# Side-chain changes in a minibinder against a Haloferacales thioredoxin fold protein

The starting design was a 90-residue minibinder that rested its third and fourth helices against a thioredoxin fold domain-containing protein from Haloferacales. All structures were computed, and the effect of each change was deduced from how a prediction rated the interface, not from measurement.

Target sequence, possibly a single domain of the protein: MTVRLLDFYADWCGPCKTQDPILEEVKEAFGDAFELQKVNVDEEQDVANQYQVRSLPTLIVENDDGVVDRFVGVTQKGDIEAALTEAGA

Starting design: NKEKIKKIEEIAKKAYEIREQGLDIKKLKELGKELYNIAIKTGNEKLVKILKFRLRMFDAADPDDPEEREQYFSMFMHSYKQLKKELENQ

Computed backbone of the complex, before any changes:
């Protein structure tokens, strides 16, 4: 089971900067159990469109079966880690 | 490009006025369309693609959420600054 966390952000998004250190803590705790994919919506509009991202920051947790969870706005470590565990990380 | 720069500065002034009046996202989107139309004339296809995507984000806006309204204002101002820089460099 491949688990990915997609972090949708942009340079003009102040709250996205608050999300960054939280994601670093999650990555430290889970290691290689999931892939962190950072998506700059100004550079990868097609990916943002594919996932129907409407607001930033947006976190999407997915596995081989599809999207497991979606979070809009700054999301705390506990919620992210719960979603990663649910996805199979 | 001095004429286009003056035009987008007038557009930015209107955006600040909209912000002071409660930040009507529909009005801000119309100003975003004006920036996009000017961006087309620059021939910078990367900038045009970015501004087109940002206009699509306005369609998803929730006008009753103050934090989301401010995020859209920040997005608009980023478009303005990028377009102004492009016009100054041409």
């Amino acid at each position: 089971m491949t688990v990915r966390l997609l972090d949708f952000y942009a340079d003009w998004c102040g709250p996205c900067k608050t999300q960054d250190p939280i994601l670093e803590e999650v990555k430290e705790a889970f290691g290689d159990a999931f892939e962190l994919q950072k998506v700059n919506v100004d550079e990868e509009q097609d990916v943002a469109n594919q996932y129907q991202v409407r607001s930033l920051p947006t976190l999407i947790v997915e596995n081989d079966d599809g999207v497991v969870d979606r979070f809009v706005g700054v999301t705390q470590k506990g919620d992210i880690e719960a979603a990663l565990t649910e996805a199979g990380a | 490009n001095k004429e286009k720069i003056k035009k987008i500065e007038e557009i930015a002034k209107k955006a600040y006025e909209i912000r002071e009046q409660g930040l009507d996202i529909k009005k801000l989107k119309e100003l975003g369309k004006e920036l996009y139309n000017i961006a087309i004339k620059t021939g910078n296809e990367k900038l045009v693609k970015i501004l087109k995507f940002r206009l699509r984000m306005f369609d998803a806006a929730d006008p009753d959420d103050p934090e989301e309204r401010e995020q859209y204002f920040s997005m608009f101002m980023h478009s303005y600054k990028q377009l102004k820089k492009e016009l100054e460099n041409q």

On binder helix 3, Phe53 lay against target Val41, Gln45, Ala48 and Asn49, and Lys49 against target Gln45. Binder Arg54 formed a salt bridge with target Asp42, and binder Arg56 hydrogen-bonded to target Asn49. Binder Met57 and Ala60 met the target's own Arg54, with Met57 also reaching target Trp12.

From helix 4, Gln71, Met75 and His78 gathered around that tryptophan, which sat in a loop. Binder Gln71 and Tyr72 hydrogen-bonded to the target backbone at Leu56 and Arg54, respectively.

## 1. Positions 60, 71 and 75

Changing alanine 60 to aspartate, glutamine 71 to isoleucine and methionine 75 to tryptophan sharply decreased predicted affinity relative to the start. No reliable binding pose emerged. Isoleucine cannot make glutamine's hydrogen bond to target Leu56, but the individual effects could not be separated.

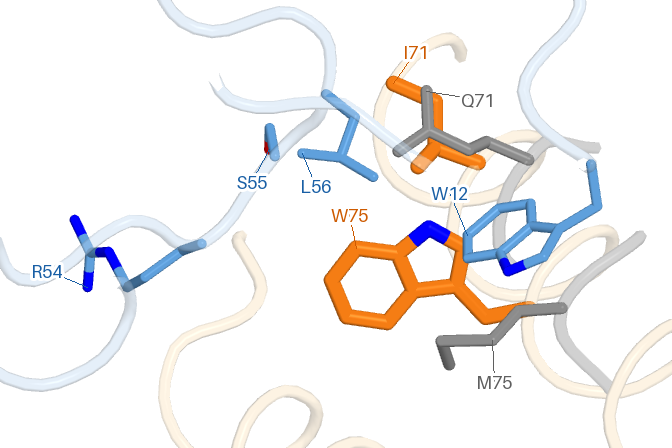
Methionine 75 to tryptophan and glutamine 71 to isoleucine, with old side chains in gray, new ones in orange, and target Trp12, Arg54, Ser55 and Leu56 in blue. Only one of the repeated predictions is pictured each time, with dashes for its possible hydrogen bonds; the discussion ignores those that don't recur across predictions.

## 2. Positions 53, 71 and 75

This variant combined phenylalanine 53 to methionine, glutamine 71 to tyrosine and methionine 75 to tyrosine, and predicted affinity decreased greatly. The binder could not be placed with confidence. Losing the ring against target Val41 and Ala48, or crowding target Trp12, may have contributed.

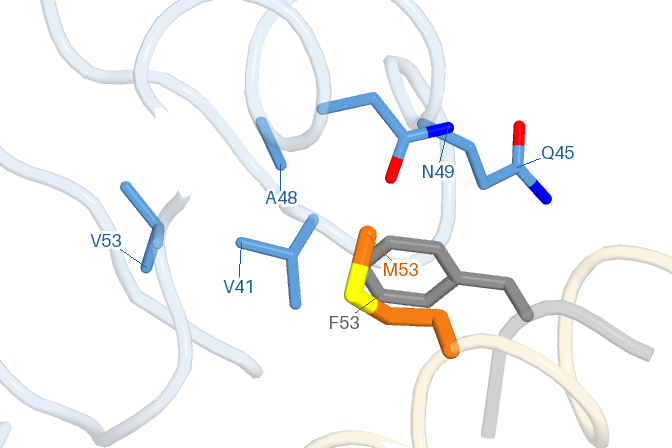
Phenylalanine 53 to methionine, beside target Val41, Gln45, Ala48 and Asn49.

## 3. Position 71

Glutamine 71 to arginine alone decreased predicted affinity and left the pose uncertain. Glutamine had touched target Trp12 and Leu56 while bonding to the latter's backbone, an arrangement that a longer, charged side chain probably fitted less well.

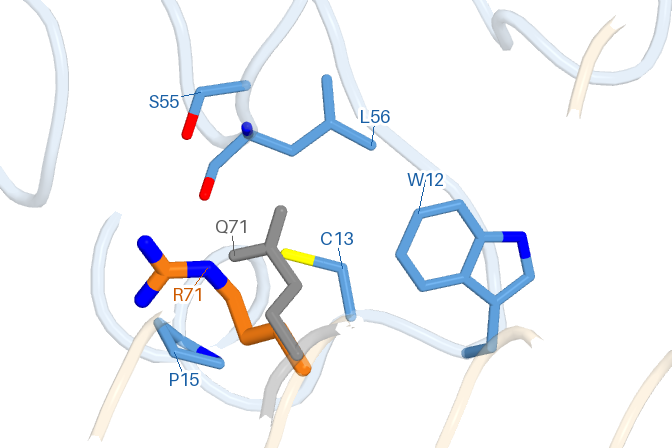
Glutamine 71 to arginine, near target Trp12, Ser55 and Leu56.

## 4. Position 46

Predicted affinity was essentially unchanged by lysine 46 to proline, so the starting design remained the current lead. Neither residue kept a consistent contact with the target from this position in helix 3.

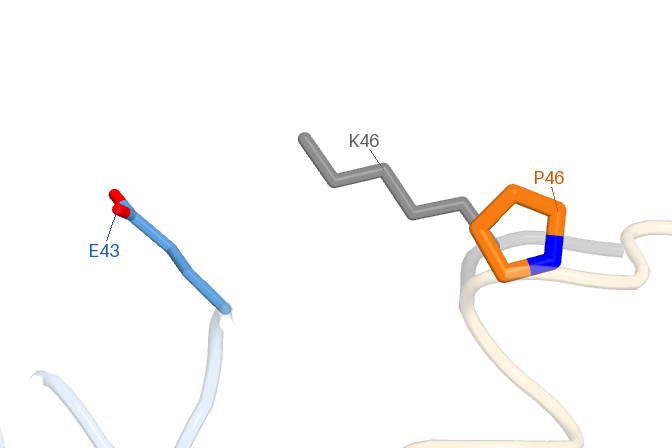
Lysine 46 to proline, shown with target Glu43.

## 5. Position 56

Changing arginine 56 to leucine increased predicted affinity, and this variant became the current lead. The position gave up its hydrogen bond and packing with target Asn49 and settled against target Arg54. Leucine plausibly suited that arginine's nonpolar stem while removing a positive charge from its neighborhood.

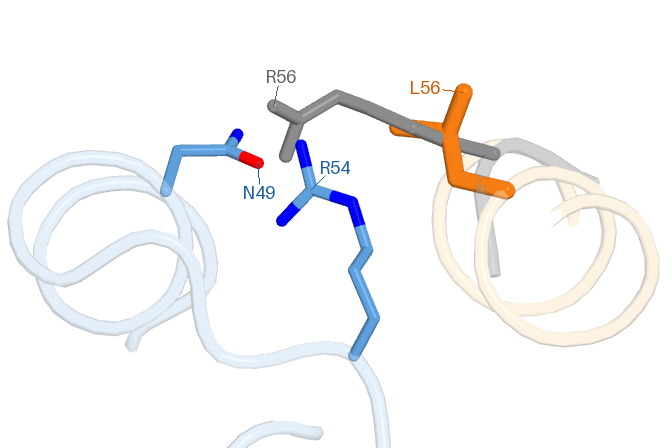
Arginine 56 to leucine, with target Asn49 and Arg54.

## 6. Position 75

With methionine 75 changed to aspartate, predicted affinity decreased steeply, and no dependable pose was found. Methionine had lain against target Trp12, where a short carboxylate would probably pack poorly and be costly to shield from water.

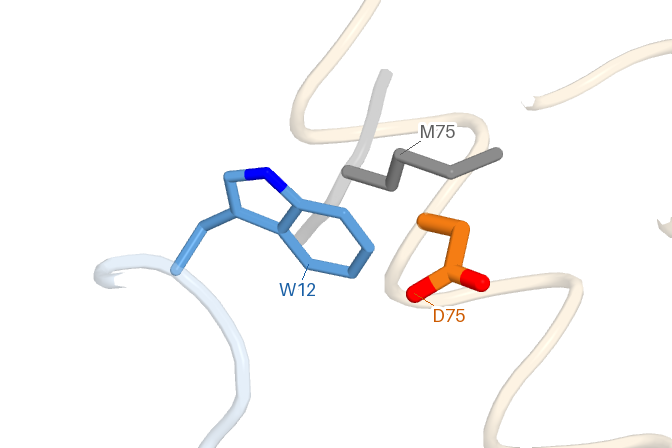
Methionine 75 to aspartate, beside target Trp12.

## 7. Position 49

Lysine 49 to methionine decreased predicted affinity. Lysine had rested on target Gln45, whereas methionine only grazed it. This polar patch may have preferred a charged partner, although no salt bridge was seen from the lysine.

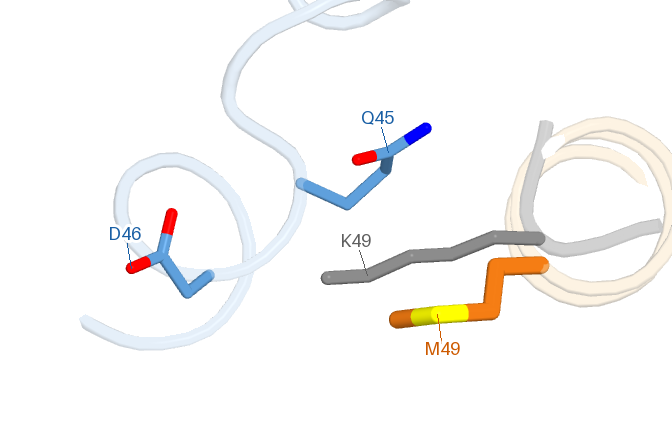
Lysine 49 to methionine, near target Gln45 and Asp46.

## 8. Position 75

Changing methionine 75 to phenylalanine produced a large decrease in predicted affinity. The ring still met target Trp12, but binder Met57 lost its packing against target Trp12 and Leu56, and binder Leu56 parted from target Arg54. A new salt bridge between binder Lys46 and target Glu43 did not compensate. The rigid ring appeared to keep its own contact at its neighbors' expense.

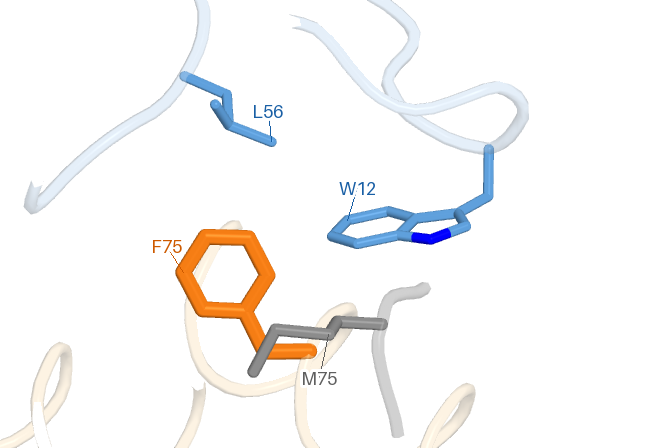
Methionine 75 to phenylalanine, with target Trp12 and Leu56.

## 9. Positions 53, 56 and 60

Together, phenylalanine 53 to leucine, leucine 56 to aspartate and alanine 60 to methionine greatly decreased predicted affinity. Of the phenylalanine's target partners, Leu53 retained only Gln45. Binder Asp56 merely brushed that glutamine, and Met60 skimmed target Ala48, Val53 and Arg54. Packing thus loosened along helix 3, with no single change identifiable as the cause.

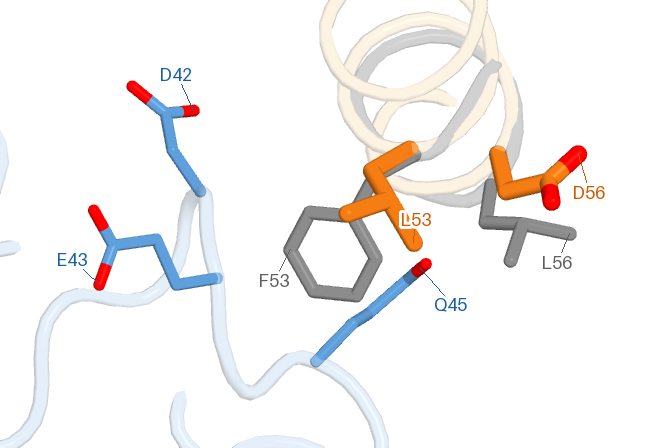
Phenylalanine 53 to leucine and leucine 56 to aspartate, with the old binder overlaid on the new pose near target Asp42, Glu43 and Gln45.

## 10. Position 56

Leucine 56 to tryptophan decreased predicted affinity. Tryptophan spread across target Gln52, Val53 and Arg54, a backbone hydrogen bond formed with that arginine, and binder Glu68 gained a hydrogen bond to target Ser55. These added contacts did not explain the outcome.

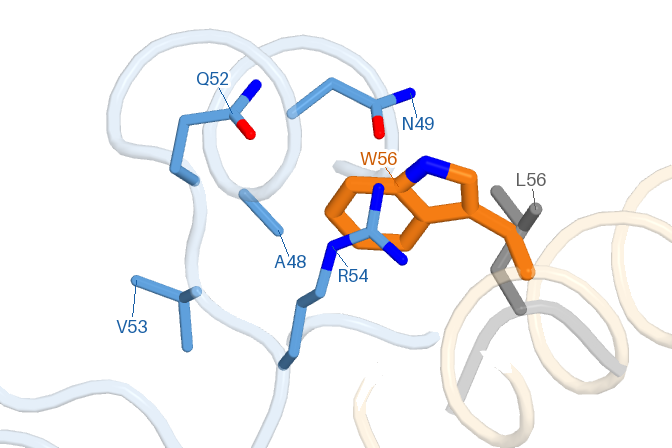
Leucine 56 to tryptophan, beside target Gln52, Val53 and Arg54.

## 11. Position 53

On its own, phenylalanine 53 to leucine decreased predicted affinity. Leucine kept target Gln45 but lost Val41, Ala48 and Asn49, while binder Ile50 gained packing against Gln45. The broad ring was probably needed to span this patch. The loss was smaller than in variant 9, suggesting that the other changes there had added to it.

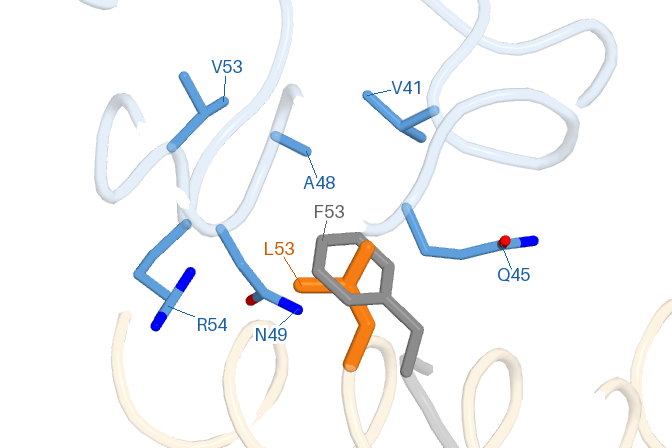
Phenylalanine 53 to leucine, with target Val41, Gln45, Ala48 and Asn49.

## 12. Positions 50, 57 and 75

When isoleucine 50 to alanine, methionine 57 to leucine and methionine 75 to phenylalanine were combined, predicted affinity decreased sharply and the pose became unreliable. In the current lead, Ile50 had touched target Asp42, and Met57 had reached target Trp12, Arg54, Ser55 and Leu56. Phe75 had already caused a large loss alone and could have accounted for this one.

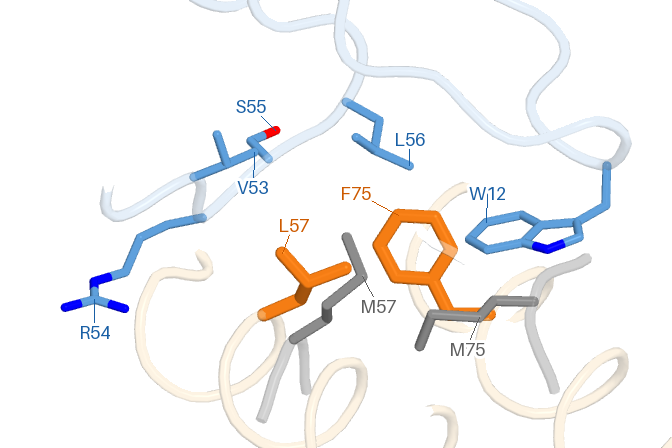
Methionine 57 to leucine and methionine 75 to phenylalanine, near target Trp12, Arg54, Ser55 and Leu56.

## 13. Position 57

Methionine 57 to leucine, made alone, increased predicted affinity and joined Leu56 in the current lead. Leucine held target Trp12 and Arg54 but no longer reached Ser55 or Leu56. Binder Lys46 gained a salt bridge with target Glu43, while binder Gln71 lost its hydrogen bond to the target backbone. The less flexible leucine may have fitted more economically, although this mixed exchange of contacts did not settle the reason.

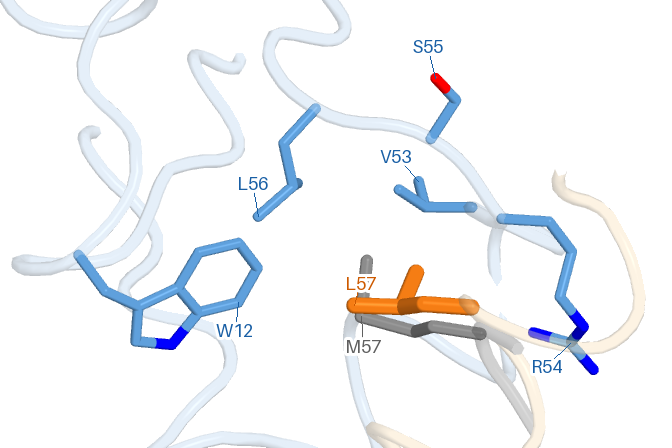
Methionine 57 to leucine, with target Trp12, Arg54, Ser55 and Leu56.

## 14. Positions 50, 53 and 75

Isoleucine 50 to lysine, phenylalanine 53 to alanine and methionine 75 to tryptophan brought a large decrease in predicted affinity. No trustworthy placement was obtained. Removing the ring from the target's Val41 patch and adding bulk at target Trp12 both echoed earlier losses, but neither was isolated here.

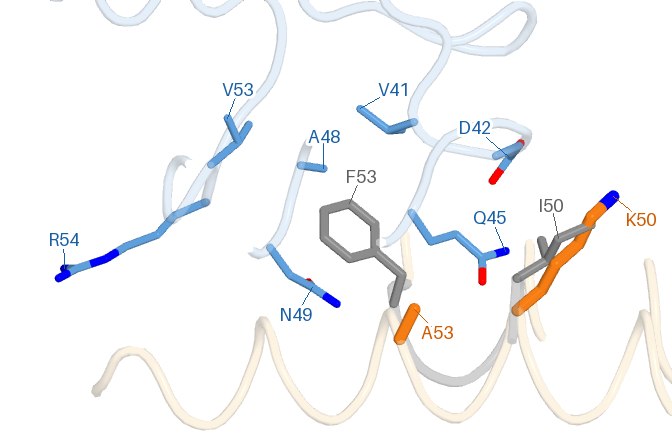
Phenylalanine 53 to alanine and isoleucine 50 to lysine, near target Val41, Asp42, Gln45 and Ala48.

## 15. Positions 50, 54 and 75

The variant carrying isoleucine 50 to lysine, arginine 54 to isoleucine and methionine 75 to arginine showed greatly decreased predicted affinity. Its pose was unresolved. The changes removed the arginine that had paired with target Asp42 and put charges where nonpolar residues had met target Asp42 and Trp12, any of which might have mattered.

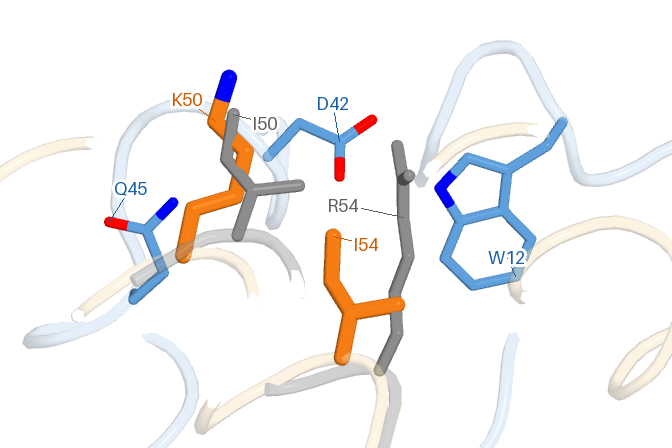
Isoleucine 50 to lysine and arginine 54 to isoleucine, with target Trp12, Asp42 and Gln45.

## 16. Positions 19, 54 and 72

Combining arginine 19 to alanine, arginine 54 to histidine and tyrosine 72 to methionine increased predicted affinity, and all were carried into the current lead. His54 replaced the salt bridge to target Asp42 with a hydrogen bond. Position 72 traded a glancing contact with target Ser55 for one with Trp12, and position 19, on helix 1, had no lasting target contact before or after.

Binder Gln71 regained its hydrogen bond to the backbone of target Leu56, while binder Ser74 lost one to the backbone of target Trp12. The gain could not be assigned to any one change.

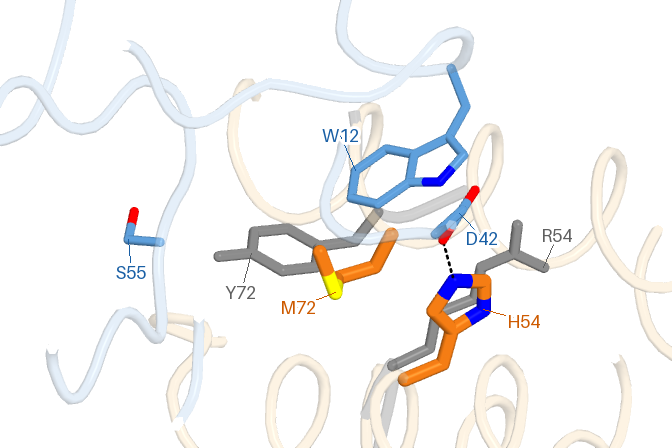
Arginine 54 to histidine and tyrosine 72 to methionine, near target Trp12, Asp42 and Ser55.

## 17. Position 75

Changing methionine 75 to arginine strongly decreased predicted affinity and left the binder without a convincing pose. Although arginine can stack on tryptophan, this site beside target Trp12 seemed to need an uncharged, flexible side chain.

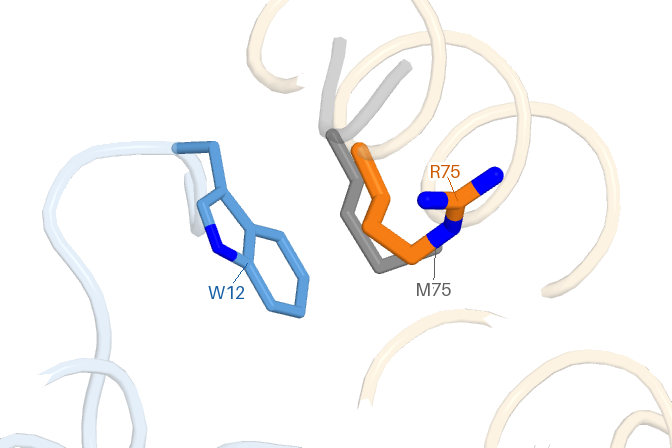
Methionine 75 to arginine, beside target Trp12.

## Final design and target preferences

Variant 16 was the best overall, with a confidently modelled interface and much higher predicted affinity than the start. It differed from the start by Ala19, His54, Leu56, Leu57 and Met72.

Final design: NKEKIKKIEEIAKKAYEIAEQGLDIKKLKELGKELYNIAIKTGNEKLVKILKFHLLLFDAADPDDPEEREQMFSMFMHSYKQLKKELENQ

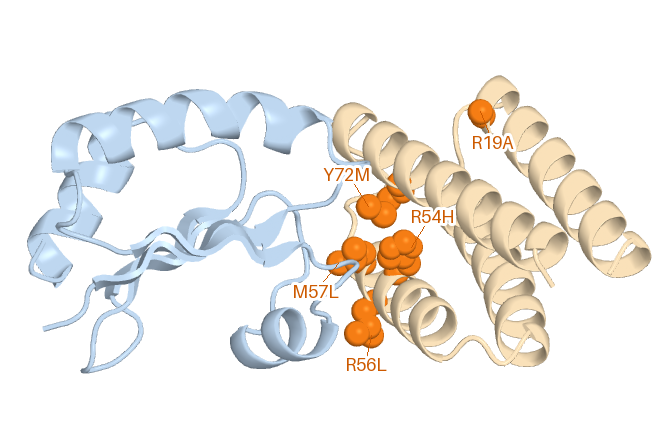
The whole final complex, with the target in pale blue, the binder in pale orange and side chains that differ from the start as orange spheres.

The predictions favored a binder that surrounded target Trp12 with Leu57, Gln71, Met75 and His78. Flexible, nonpolar methionine was strongly preferred at position 75 over aspartate, arginine or phenylalanine. Leucine outperformed methionine at 57, and glutamine, able to bond to the target backbone, outperformed arginine at 71. His78 was never varied.

Along helix 3, the predictions favored aromatic Phe53 across target Val41, Gln45, Ala48 and Asn49, and medium-sized, nonpolar Leu56 with Ala60 against target Arg54. Binder Ile50 and His54 met target Asp42, although positions 50, 54 and 60 were never changed alone. Binder Lys46 paired with target Glu43, and lysine was preferred over methionine at 49.

The changes to avoid, as far as the predictions showed, were charge or rigid bulk at 75, arginine at 71, loss of the ring at 53, and arginine or tryptophan at 56. Side chains that fitted alongside their neighbors appeared to matter more than those that simply touched more of the target.